# Mutants of a minibinder against a LOTUS domain-containing protein

The binder covered a largely helical, basic surface, edged by loops, on an OST-HTH/LOTUS domain-containing protein from Micrococcales. All structures and outcomes were computed, and binding was never measured.

Target: MDEPSGAVVFSDEAVEDPQEIASRLLQRALQLGDRGNGDWLHSSAVKTHTRRMDPSVSEKALGFKSFSDFLEANSIIAQLEETGHEHLVRSAD

Starting minibinder, 85 residues: SPLTKAQRAAAQALEVDYDHIEEGRETVEADPENVSDSMKLSLEDYEEVLEELKESPDVRGNADLRRMRAEAMRLLRAVMRRAGV

Predicted starting complex, target first:
């Protein structure tokens, strides 16, 4: 972080962490599902959006047992409302 | 009788799933002999999602939602057959 050059490049993550890639994908999926009123989405829709945008990135490839576990690990990005049966999800911001 | 909040969200998800599978159908029918690996993976992902929704208490608890899921699955299976999945 202390290498000034002709082109200022702040590369602090030489190999992008698969978890961070997945988190950004999740954030984008939540934005695509949001129709402008902050309504809750069914977790299956969020899963579908992530898979549609990048089929190579999945919760299982990251070592999660379920998509719900993946969402819980990303609570800074995704707000969960558990009703005992299914998860409702929306952007935390 | 109105849907619960979770059931409304599931209905919206099923509507979106159906529309996406229909888009996939159009893509597959345009060139069924050259369906991309990405499209095939997408179809398999929708199958997984719809199978999971079959067991969802929100979907199981409402006849309209069960019907919507079944219709989406029927369309998906037809598209998968067309795509060679």
């Amino acid at each position: 972080m202390d290498e000034p050059s002709g082109a200022v490049v702040f590369s602090d993550e030489a190999v992008e962490d698969p978890q961070e890639i997945a988190s950004r994908l999740l954030q984008r999926a939540l934005q695509l599902g949001d129709r402008g009123n902050g309504d809750w989405l069914h977790s299956s829709a969020v899963k579908t959006h992530t898979r549609r945008m990048d089929p190579s990135v999945s919760e299982k490839a990251l070592g999660f047992k379920s998509f719900s576990d993946f969402l819980e690990a990303n609570s800074i990005i995704a707000q969960l409302e558990e009703t005992g049966h299914e998860h409702l999800v929306r952007s935390a911001d | 009788s109105p849907l619960t909040k979770a059931q409304r969200a599931a209905a919206q998800a099923l509507e979106v799933d159906y529309d996406h599978i229909e888009e996939g159908r159009e893509t597959v029918e345009a060139d069924p002999e050259n369906v991309s690996d990405s499209m095939k993976l997408s179809l398999e992902d929708y199958e997984e999602v719809l199978e999971e929704l079959k067991e969802s208490p929100d979907v199981r608890g409402n006849a309209d939602l069960r019907r919507m899921r079944a219709e989406a699955m029927r369309l998906l299976r037809a598209v998968m057959r067309r795509a060679g999945v």

Each mutant was made from and compared with the baseline, the best design up to that point. Residues belong to the binder unless assigned to the target.

## 1. E to G at position 33

E33 lay in a loop and had no persistent contact with the target. Predicted binding after the change to glycine remained comparable. G33 made no lasting contact either, suggesting that this side chain mattered little to the interface. The starting design stayed the baseline.

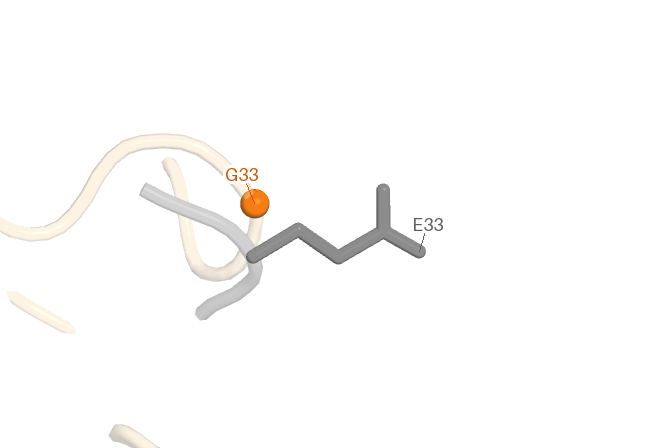
E to G at position 33, with the old side chain gray and the new one orange; target residues, otherwise blue, are too distant to appear. Dashes in these pictures mark polar contacts in a single prediction; a bond that most other predictions lack is treated as absent in the text.

## 2. K to N at position 5 and E to Y at position 52

K5, in helix 1, rested against target W40 and L88 and formed a salt bridge with target E81. E52, in helix 2, paired with target K47. With both mutations, the complex was expected to form less readily. The model gave no reliable placement, and the loss of either charge pair could have contributed.

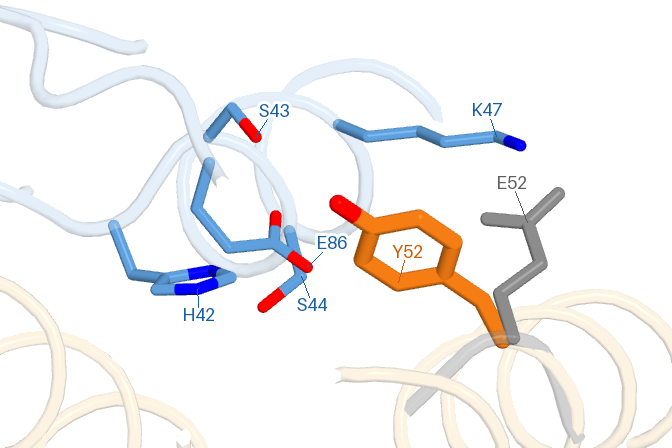
E to Y at position 52, overlaid on the baseline pose near target S44, K47 and E86.

## 3. Y to F at position 46 and D to K at position 58

Y46, in helix 2, lay against target T48, while D58, in helix 3, sat near the like-charged target E86. When the pair was tried, modelled binding dropped. No dependable pose emerged. Lysine might have relieved the repulsion, but any such benefit was apparently outweighed.

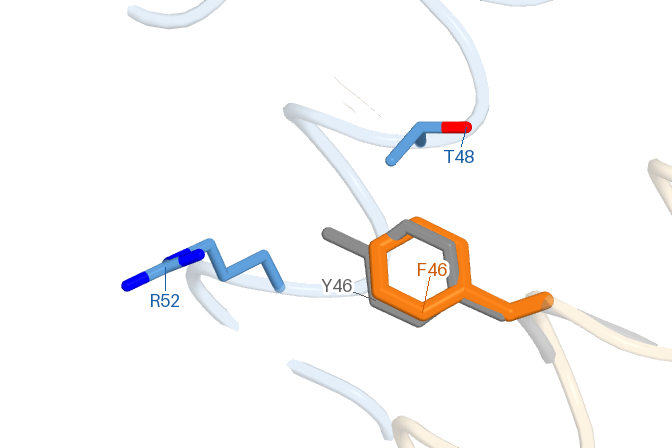
Y to F at position 46, overlaid on the baseline pose beside target T48 and R52.

## 4. Y to F at position 46 and D to N at position 58

This mutant again removed the hydroxyl from Y46, next to target T48, but put a neutral amide in place of the acid near target E86. Owing to these mutations, the predicted complex weakened. Its geometry was uncertain. The shared phenylalanine was a plausible cause of both declines, although a need for D58 would explain them equally well.

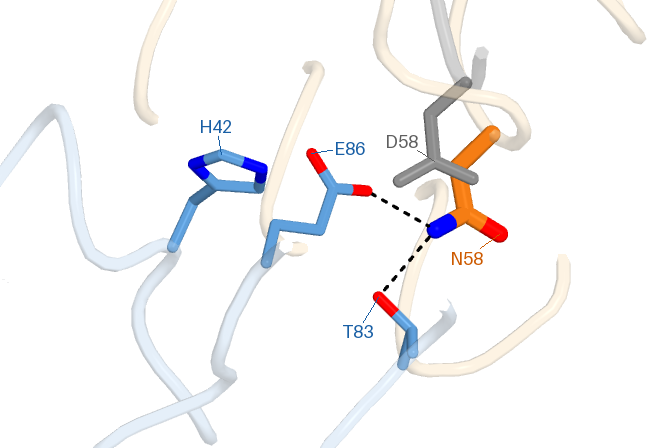
D to N at position 58, with target H42, T83 and E86.

## 5. E to H at position 48 and V to M at position 49

In helix 2, E48 formed salt bridges with target K47, R51 and K60, with the acidic target E59 nearby. V49 only grazed target S44, K47 and T48. Grafting both mutations onto the baseline loosened its predicted grip. The binder could not be placed with confidence; histidine, being mostly neutral, was probably a poor partner for the basic cluster.

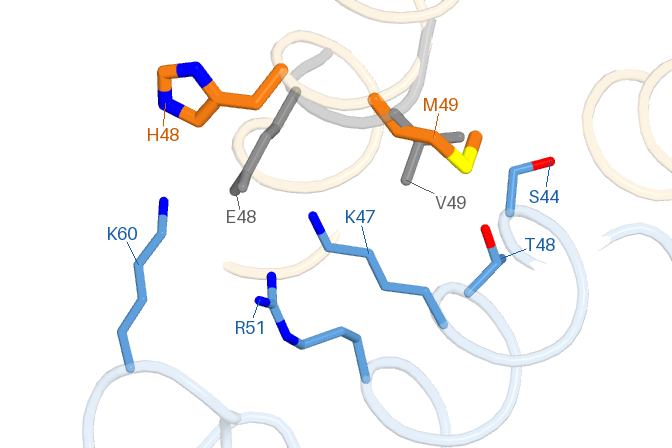
E to H at position 48 and V to M at position 49, overlaid on the baseline pose with target S44, K47, T48, R51 and K60.

## 6. K to P at position 5

K5 offered its aliphatic stem to target W40 and L88 and its charge to target E81. Computed binding after the switch to proline deteriorated, leaving no trustworthy pose. Proline may have both forfeited these contacts and disturbed the first helix.

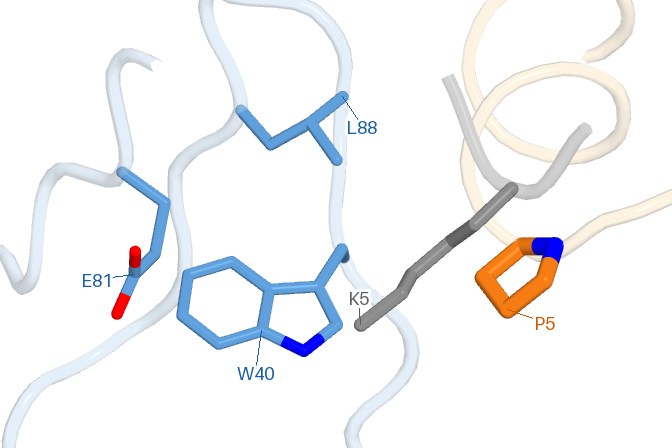
K to P at position 5, with target W40, E81 and L88.

## 7. V to M at position 49

V49, in light contact with target S44, K47 and T48, was now mutated alone. With methionine there, the complex was predicted to form less readily, and its arrangement was unresolved. The longer, unbranched side chain may have fitted poorly. This mutation could therefore have accounted for the decline of mutant 5.

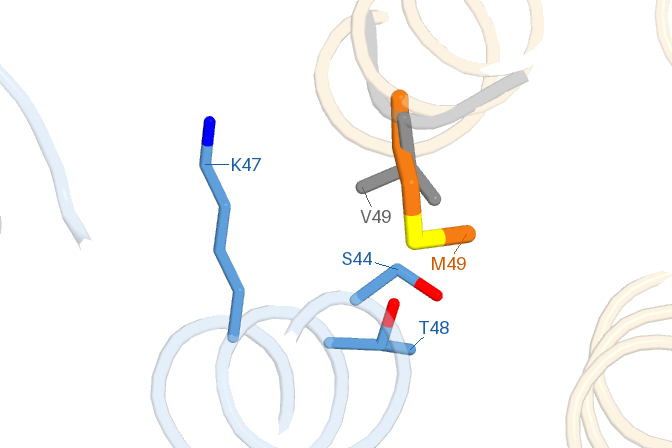
V to M at position 49, overlaid on the baseline pose against target S44, K47 and T48.

## 8. E to N at position 48

E48 faced the positive charges of target K47, R51 and K60. Asparagine was tried, and binding fell according to the model. No convincing pose remained. A shorter, uncharged side chain cannot form salt bridges, so this single mutation suggested that the acid helped anchor helix 2.

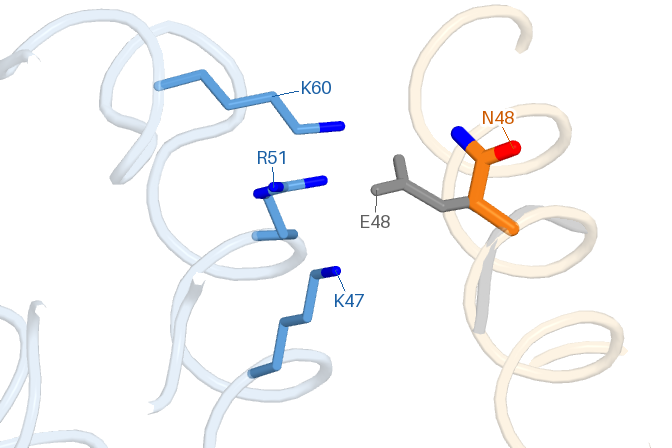
E to N at position 48, overlaid on the baseline pose among target K47, R51 and K60.

## 9. S to L at position 42 and V to I at position 49

S42, in helix 2, had no stable target partner, and V49 merely brushed target S44, K47 and T48. As a result of these mutations, the modelled complex strengthened, and the mutant became the baseline.

L42 settled against target R51 and R52, and I49 against target K47 and T48. Elsewhere, D17 gained a hydrogen bond to target T48. The added hydrocarbon probably covered the nonpolar stems of the basic residues, while isoleucine, unlike methionine, kept the branching of valine. The two contributions were not separated.

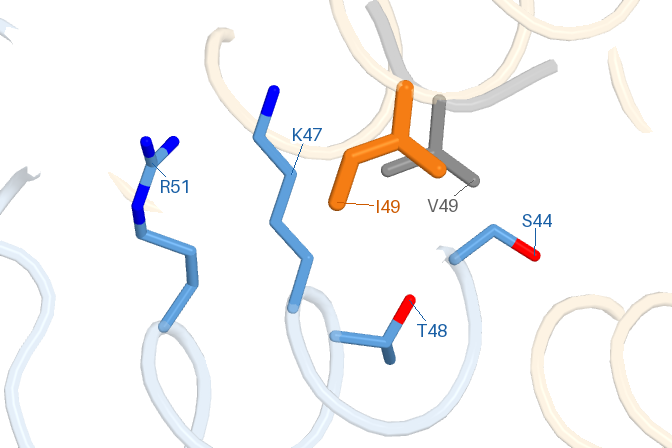
V to I at position 49, with target S44, K47, T48 and R51.

## 10. H to N at position 20 and E to Y at position 52

H20, in helix 1, leaned on target R52 and hydrogen-bonded to it, while E52 paired with target K47. Adding these mutations to the baseline greatly loosened its computed grip. New contacts could not be assigned. Both mutants carrying Y52 had declined, consistent with a useful salt bridge there, but each included another mutation.

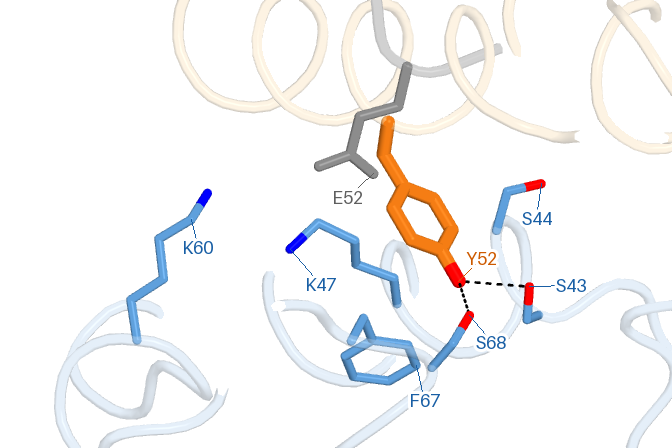
E to Y at position 52, with target S44, K47, K60 and F67.

## 11. K to L at position 5 and D to A at position 17

In this baseline, K5 touched target W40 and L88, and D17, further along helix 1, hydrogen-bonded to target T48. Predicted binding after the two mutations improved greatly, and both were carried forward.

L5 met target T83, whereas A17 scarcely reached target T48. A6 moved from target L88 to T83, A9 gained target L88, and A13 replaced A10 against target H42. H20 lost its hydrogen bond to target R52. Helix 1 seemed to have reseated, perhaps because alanine avoided the cost of partly burying an acid or because leucine suited the loop surface. Neither mutation was tested alone.

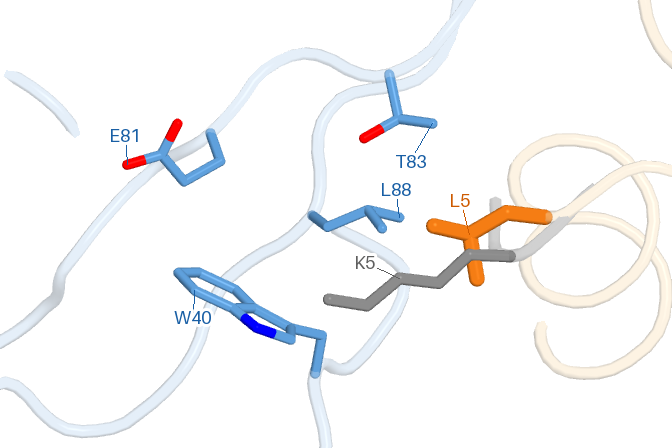
K to L at position 5, with target W40, E81, T83 and L88.

## 12. Y to M at position 46 and D to Y at position 58

Y46 contacted target T48. D58 now lay against target H85 and the like-charged E86, hydrogen-bonding to the backbone of the former. With both replaced, the complex was expected to form much less readily.

M46 still reached target T48, but Y58 kept only target E86. Although E48 gained a salt bridge with target K47, L5 and A6 lost target T83, and A9 lost target L88. Removal of the backbone hydrogen bond, or of the ring at position 46, may have been responsible.

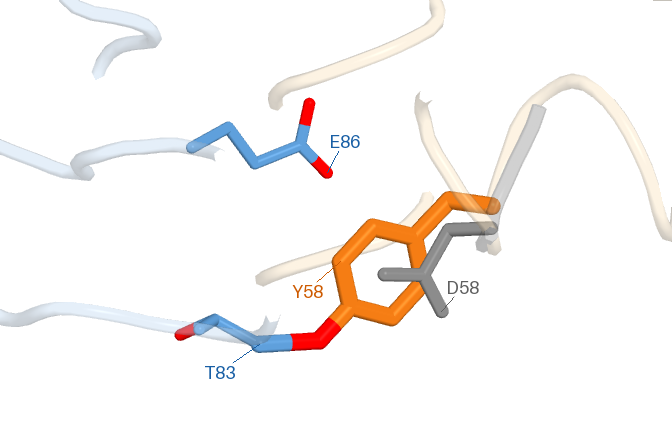
D to Y at position 58 near target T83 and E86, with the baseline binder overlaid on the mutant pose.

## 13. L to R at position 5 and L to F at position 42

L5 sat against target T83, and L42 against target R51 and R52. When this combination was tried, modelled binding dropped sharply, with no reliable pose. Either the added charge or the added bulk might have disrupted packing.

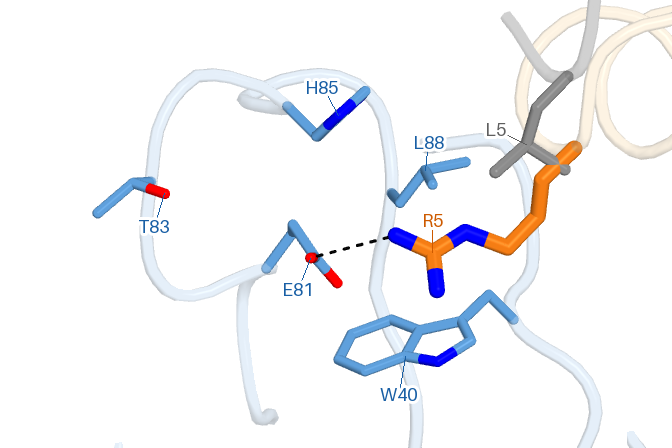
L to R at position 5, with target W40, E81, T83, H85 and L88.

## 14. L to F at position 42

Here only L42, the partner of target R51 and R52, was replaced. Owing to this mutation, the predicted complex weakened severely, and its structure was uncertain. A rigid ring probably fitted beside the arginines less well than leucine did. F42 could thus explain mutant 13, leaving the effect of R5 unknown.

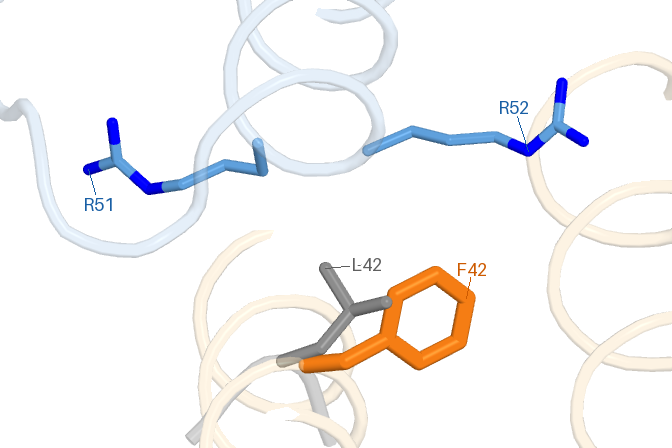
L to F at position 42, with target R51 and R52.

## 15. V to D at position 16 and L to V at position 76

V16, in helix 1, nestled against target A45 and T48; L76, in helix 4, had no regular target contact. Grafting the pair onto the baseline markedly loosened its predicted grip. No pose was well supported. Aspartate may have buried a charge, or the smaller V76 may have unsettled the binder's own fold.

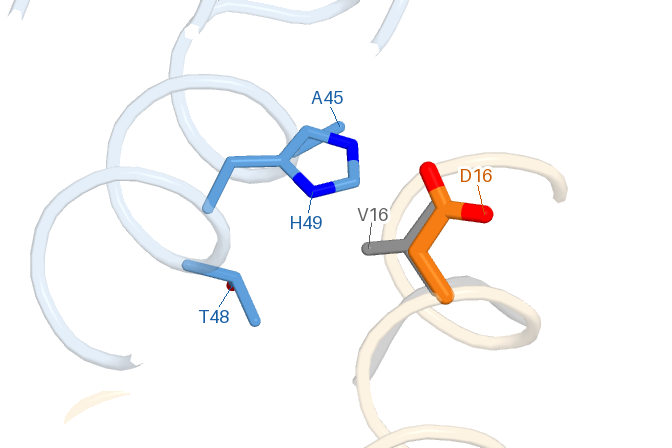
V to D at position 16, overlaid on the baseline pose with target A45, T48 and H49.

## 16. A to S at position 17 and D to N at position 45

A17 lightly touched target T48, while D45, in helix 2, lay along target R51 and formed a salt bridge with it. Computed binding after these mutations deteriorated greatly, and the interface was left undefined. Losing the charge opposite the arginine was a likely cause, though the polar S17 may also have contributed.

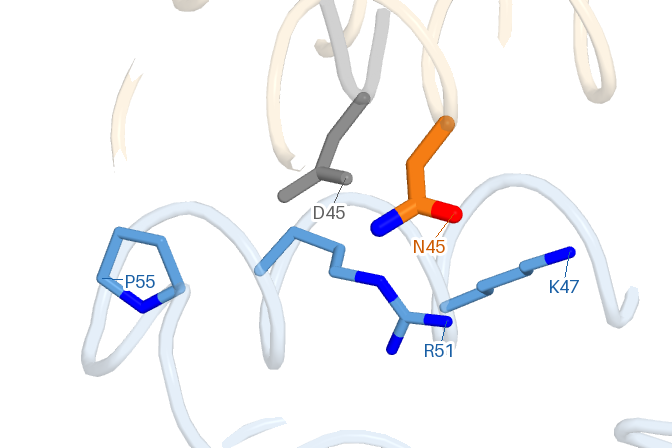
D to N at position 45, with target K47, R51 and P55.

## 17. H to Y at position 20

H20 now contacted target T48, H49 and R52, with a hydrogen bond to target H49. With tyrosine in its place, the complex was predicted to form more readily, and this mutant became the baseline.

Y20 kept the same partners and the hydrogen bond. A13 gained target S44 and E48 paired with target K47, while L5 and A6 lost target T83 and A9 lost target L88. The larger ring may have filled the site better, although the contacts alone did not explain the gain.

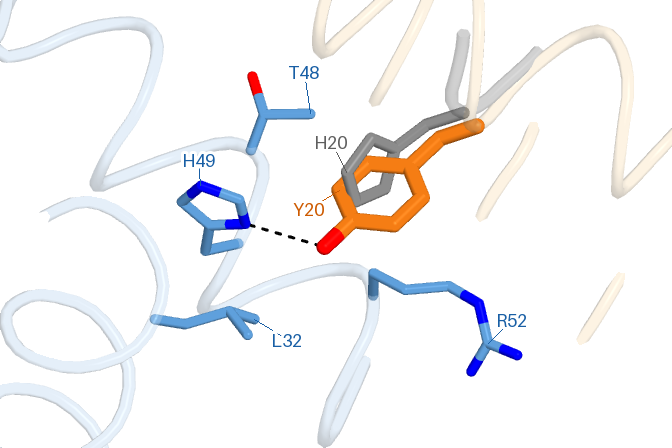
H to Y at position 20, with target L32, T48, H49 and R52.

## 18. A to L at position 10 and Y to T at position 46

A10, in helix 1, skimmed target H42, and Y46 rested on target T48. Both mutations were tried together, and binding fell steeply in the model.

L10 reached target H42 and E86, L41 gained target P55, and D58 gained target E86. However, T46 held no lasting contact, A13 and L53 left target S44, and E48 lost its salt bridge with target K47. Extra bulk at position 10, reduced bulk at 46, or both may have tilted the binder away from the centre of the site.

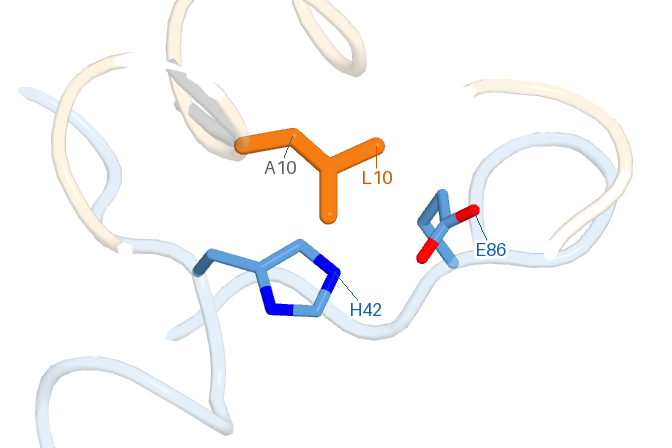
A to L at position 10, with target H42 and E86.

## Final design and target preferences

Mutant 17 ranked best overall, with predicted binding far better than that of the start and a confidently modelled interface. It carried K to L at position 5, D to A at position 17, H to Y at position 20, S to L at position 42 and V to I at position 49.

Final sequence: SPLTLAQRAAAQALEVAYDYIEEGRETVEADPENVSDSMKLLLEDYEEILEELKESPDVRGNADLRRMRAEAMRLLRAVMRRAGV

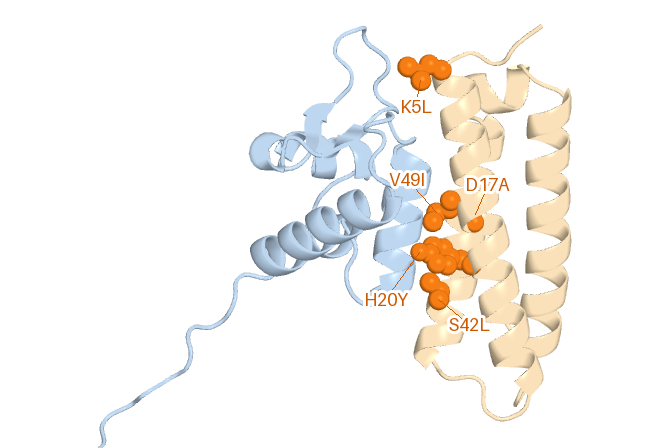
The final complex, with the target pale blue, the binder pale orange and side chains that differ from the start as orange spheres.

The predictions favored close packing around target T48 by nonpolar V16, branched I49 and aromatic Y20 and Y46, with a small alanine at position 17. They preferred leucine at position 42, against target R51 and R52. Around this centre, acids matched the target's basic residues: E23 with target R52, D45 with target R51, E48 with target K47 and K60, and E52 with target K47. The small A9 and A13 lay against target H42, L5 against target L88, and L53 against target S44.

Single mutations argued against proline at position 5, phenylalanine at 42, asparagine at 48 and methionine at 49. Less certainly, because they came in pairs, the predictions disfavored extra bulk at position 10, an acid at 16, and replacement of D45, Y46, E52 or D58.